Student: The target is a DUF3806 domain-containing protein from Mycobacteriales, possibly a single domain of it: MRSARPRPCCNPATLTQWLADRNEPHGYTCDALAAIERRLDEALADEHLGPMLGTEIALLLGQVLIATIDGARWTVWPNEHPVIRIGHTDLDVTEISDTYLYRHGEAPTTIVNQYRFTDGK

The starting binder is this nanobody: QVQLVESGGGSAQPGGSLRLSCAVSGSTSNIAVMGWFRQAPGKQRELVARISVKDGSTNYADSVKGRFTISRDNGWNTVYLQSNSLKPEDSAVYYCNVVRKYSAWTPDEYYWGQGTQVTVSS

How does it sit on the target?

Tutor: All structures here are predicted, and every outcome rests on computed assessments of their interfaces, not on measurement. Numbering runs sequentially along each chain, without an antibody scheme.

In the binder's CDR3, W105 nestles among target P6, T55, L59, W74, P82 and T94. Binder Y110 lies against target G50 and P51 and hydrogen-bonds to the backbone of L44, while binder K101 meets target D98. CDR1 and CDR2 face the target stretch from L101 to H104, and the framework touches target D41, L44, A45 and E47.

Student: The first round pairs D55Q in CDR2 with Y110G in CDR3. How does it fare?

Tutor: It ranks worse than the starting design, which remains the parent sequence, the best so far. Binder D55 only grazes target R103, whereas Y110 provides both packing and a hydrogen bond. The variant cannot be placed confidently on the target. Losing the ring is the likelier cause, but the two mutations are not separated.

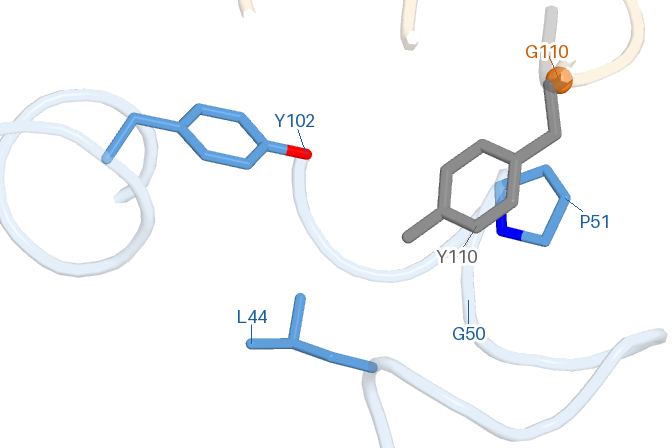
Y110G is overlaid on the parent's pose near target L44, G50 and P51, with the old side chain gray, the new one orange and target residues blue. Throughout, dashed lines are the polar contacts of just the one model drawn; only those that persist from model to model count as bonds in the text.

Student: What about D108W with Y110Q, both in CDR3?

Tutor: The pair is predicted to be damaging. In the parent, binder D108 rests on target P51, and their backbones share a hydrogen bond. The variant has no reliable pose, so I can only infer that tryptophan crowds this spot or that glutamine poorly replaces the flat ring of Y110.

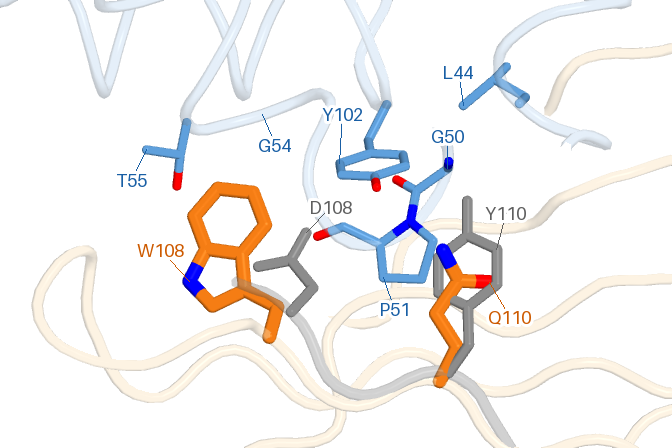
D108W and Y110Q are laid onto the parent's pose beside target L44, G50, P51 and T55.

Student: And W105N alone, in the same loop?

Tutor: That variant is predicted to bind more weakly. Tryptophan fills a largely nonpolar patch around target L59, W74 and P82. Small, polar asparagine probably cannot cover it, though its placement is too uncertain to read contacts from.

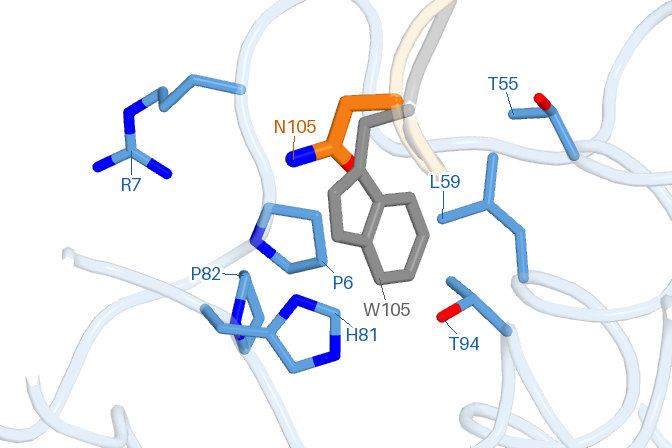
W105N is superimposed on the parent's pose among target T55, L59, P82 and T94.

Student: What does the binder mutation Y110K do?

Tutor: It ranks worse, and no dependable pose emerges. Lysine is long but lacks an aromatic face, which is probably what suits target G50 and P51.

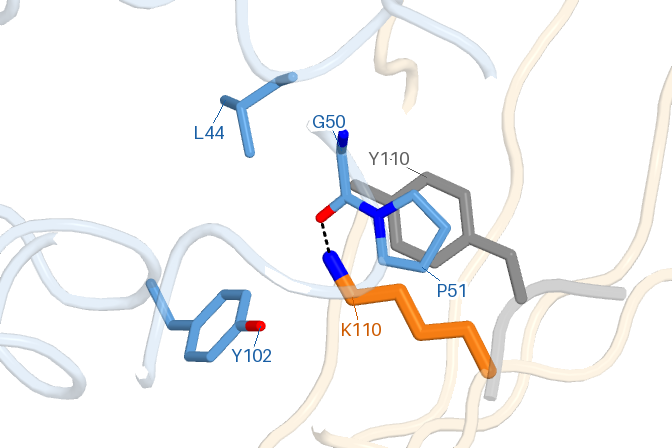
Y110K is shown with target L44, G50, P51 and Y102.

Student: And Y110W at that position?

Tutor: This one ranks better and becomes the parent sequence. Tryptophan gives up the hydrogen bond to the target's L44 backbone, but lies against L44 as well as G50 and P51. Binder R50 also gains contact with target Y102. The broader ring seems to make up for the missing bond.

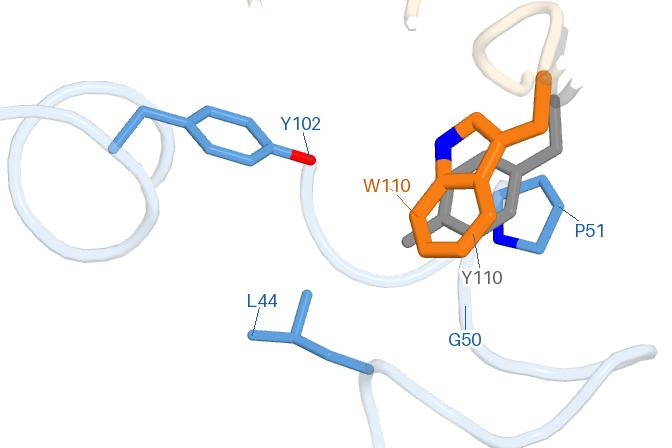
Y110W appears beside target L44, G50, P51 and Y102.

Student: What happens with S57W in CDR2 plus T106S in CDR3?

Tutor: Together they are predicted to stabilize the complex, and both carry forward. Binder S57 only brushes target Y102, R103 and H104, whereas W57 rests against H104. Binder T106 makes a backbone hydrogen bond to target T55, which S106 hardly reaches.

Relative to the parent, binder A32, L47 and R50 gain contacts with target Y102, D41 and L44, respectively. R50 leaves target Y102, and binder A104 loses its backbone bond to target T55. The new ring plausibly helps, but this round cannot divide the credit.

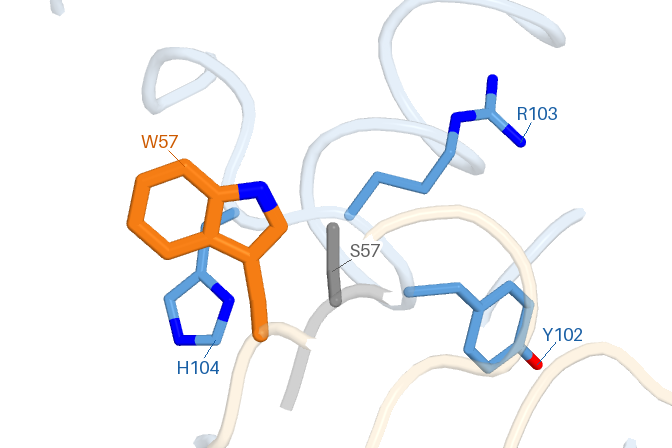
S57W is shown near target Y102, R103 and H104.

Student: How about W57D in CDR2 with K101R in CDR3?

Tutor: That combination ranks far worse. In the parent, binder W57 covers target H104, and binder K101 forms a salt bridge with target D98. Aspartate removes the ring, while arginine keeps the charge in a bulkier shape. With no trustworthy pose, either could be responsible.

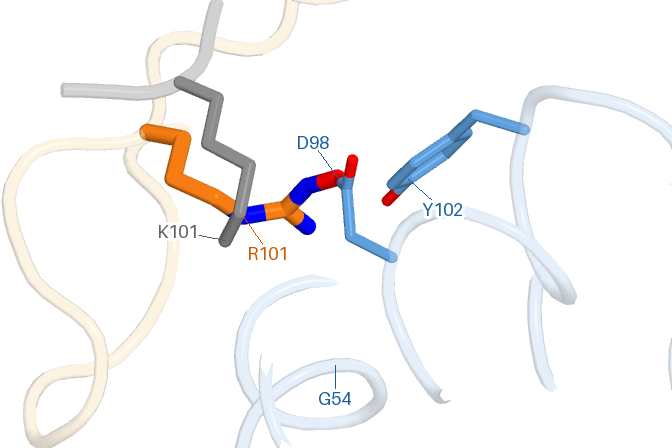
K101R is drawn with target G54, D98 and Y102.

Student: Suppose W57D comes with the CDR3 mutation A104S instead?

Tutor: Much weaker binding is predicted. Binder D57 still touches target H104 and hydrogen-bonds to it, and binder S104 meets target T94 as alanine does. New contacts include a salt bridge from binder D55 to target R103. However, binder A32, L47 and R50 lose their packing against target Y102, D41 and L44. The added polar contacts apparently do not repay those losses.

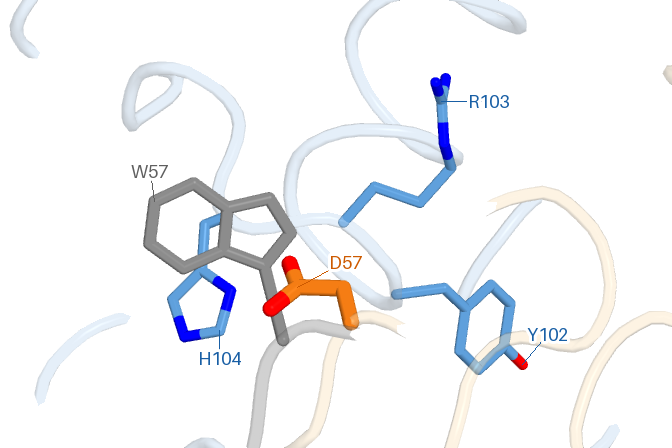
W57D is seen alongside target Y102, R103 and H104.

Student: What comes of D108A with W110Y, both in CDR3?

Tutor: The pair is predicted to be advantageous and gives the new parent sequence. Binder A108 keeps the backbone hydrogen bond with target P51 and sits against that proline, giving up aspartate's hydrogen bond and packing with target Y102. Binder Y110 recovers its bond to the target's L44 backbone. Elsewhere, binder W57 gains contact with target R103, and binder K101 loses packing against target D98 but retains the salt bridge.

Since tryptophan outranks tyrosine at 110 in an earlier background, alanine may supply the gain, but D108A is not tested alone.

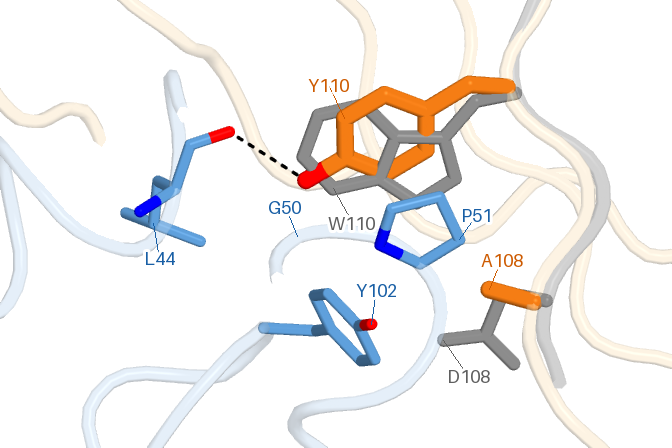
W110Y and D108A are shown with target L44, G50, P51 and Y102.

Student: What is the result for R50F in CDR2?

Tutor: It is predicted to destabilize the complex greatly. Binder R50 leans on target L44 and hydrogen-bonds to the backbone of L101. Phenylalanine does neither and touches target Y102 instead, while the salt bridge from binder K101 to target D98 disappears. This site seems to need arginine's reach and hydrogen-bond donors.

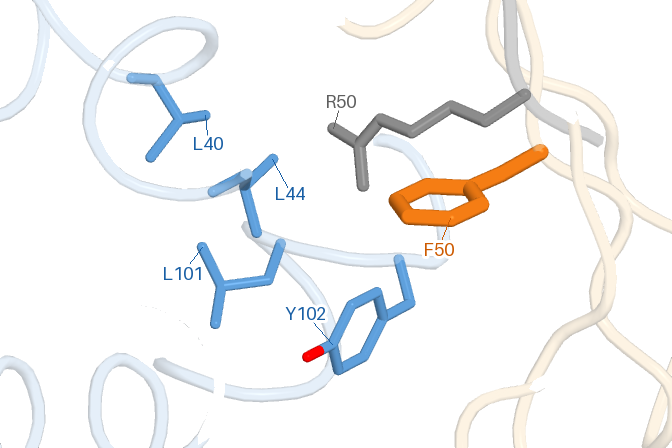
R50F appears among target L40, L44, L101 and Y102.

Student: And K101Q together with Y110A in CDR3?

Tutor: This variant ranks far worse and has no convincing placement. Glutamine lacks the charge for a salt bridge with target D98, and alanine lacks the ring that covers target G50 and P51. Both losses could matter.

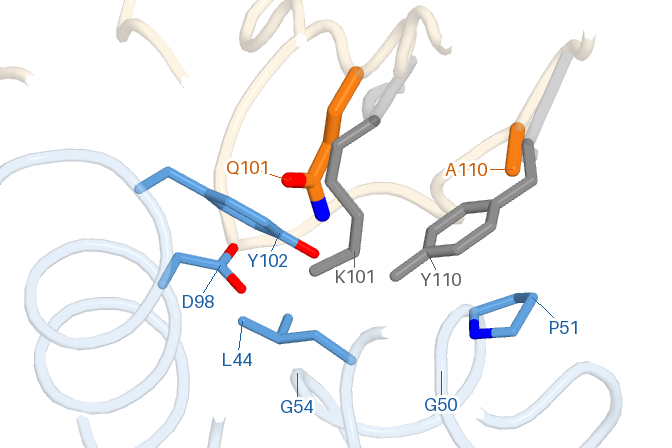
Y110A and K101Q are overlaid on the parent's pose near target L44, G50, P51 and D98.

Student: How do S52R in CDR2 and S106K in CDR3 fare?

Tutor: They are predicted to be severely damaging. Binder S52 hydrogen-bonds to the backbone of target Y102, and binder S106 just skims target T55. Long, positive side chains may not fit one or both spaces, but the pose is too uncertain to tell.

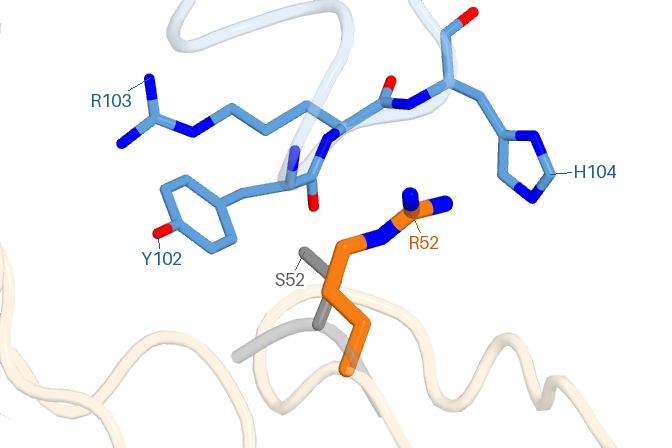
S52R is drawn beside target Y102, R103 and H104.

Student: What about R50F with W57F, both in CDR2?

Tutor: The design is predicted to bind far more weakly, and its position is unresolved. In the parent, binder W57 spans target Y102, R103 and H104 and hydrogen-bonds to H104. A phenylalanine side chain can supply neither that bond nor the one from binder R50 to target L101. R50F alone already ranks far worse, so W57F's own effect is unclear.

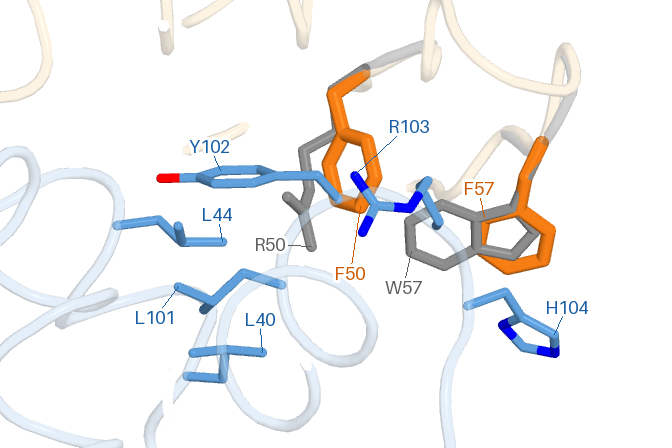
W57F and R50F are laid onto the parent's pose near target L44, L101, Y102 and H104.

Student: And the binder mutation W57S by itself?

Tutor: It ranks worse. Serine still touches target H104 but loses the hydrogen bond to it and the packing against Y102 and R103, although binder T58 gains a backbone bond to H104. This reversion isolates position 57 and suggests that tryptophan's broad surface contributes.

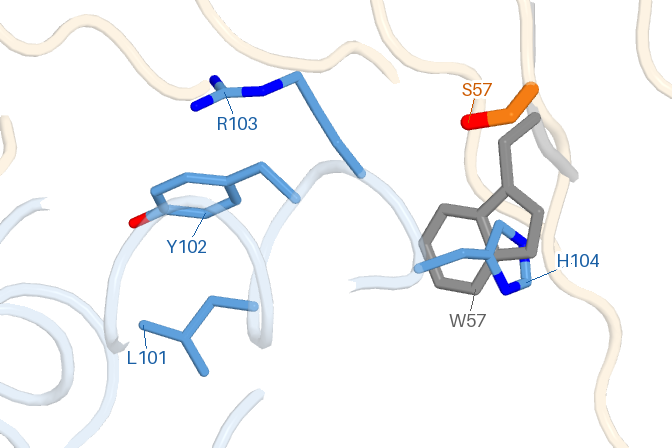
W57S is shown with target L101, Y102, R103 and H104.

Student: What does W57E do there?

Tutor: Glutamate ranks far worse, with no credible pose. One might expect it to pair with target R103, but a negative charge appears to be a poor substitute for the ring, in keeping with both W57D variants.

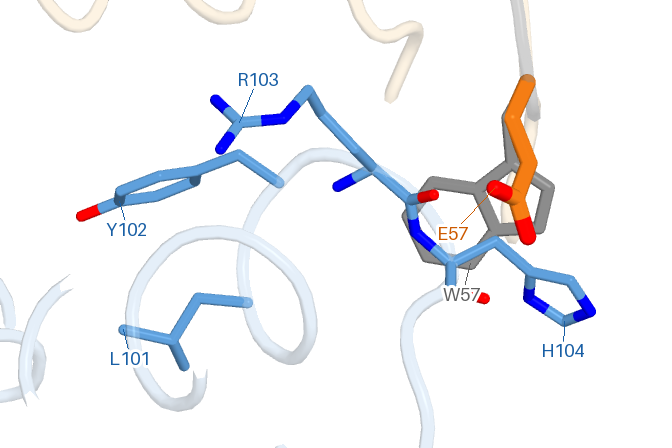
W57E is superimposed on the parent's pose beside target Y102, R103 and H104.

Student: Which design is best overall?

Tutor: The one carrying S57W, T106S and D108A, with tyrosine back at 110. It ranks far better than the start, and its interface is confidently predicted: QVQLVESGGGSAQPGGSLRLSCAVSGSTSNIAVMGWFRQAPGKQRELVARISVKDGWTNYADSVKGRFTISRDNGWNTVYLQSNSLKPEDSAVYYCNVVRKYSAWSPAEYYWGQGTQVTVSS

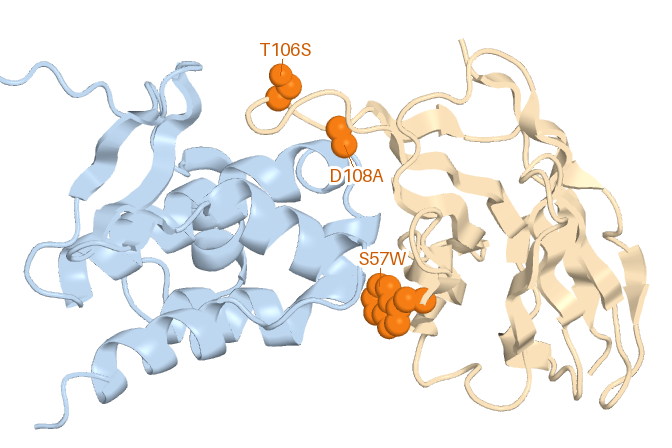
The whole final complex shows the target in pale blue and the binder in pale orange, with side chains that differ from the start as orange spheres.

Student: So what does this target want from a binder?

Tutor: The predictions favor aromatic anchors on the binder: W105 in the patch around target L59, W74 and P82, tyrosine or tryptophan at 110 over target G50 and P51, and W57 across target Y102 to H104. They also favor keeping binder R50 for the backbone of target L101. On the less direct evidence of paired mutations, they favor binder K101 opposite target D98, and small side chains at 52, 106 and 108.

They argue against removing the rings at binder positions 105 and 110, placing an acid at 57, or putting phenylalanine at 50.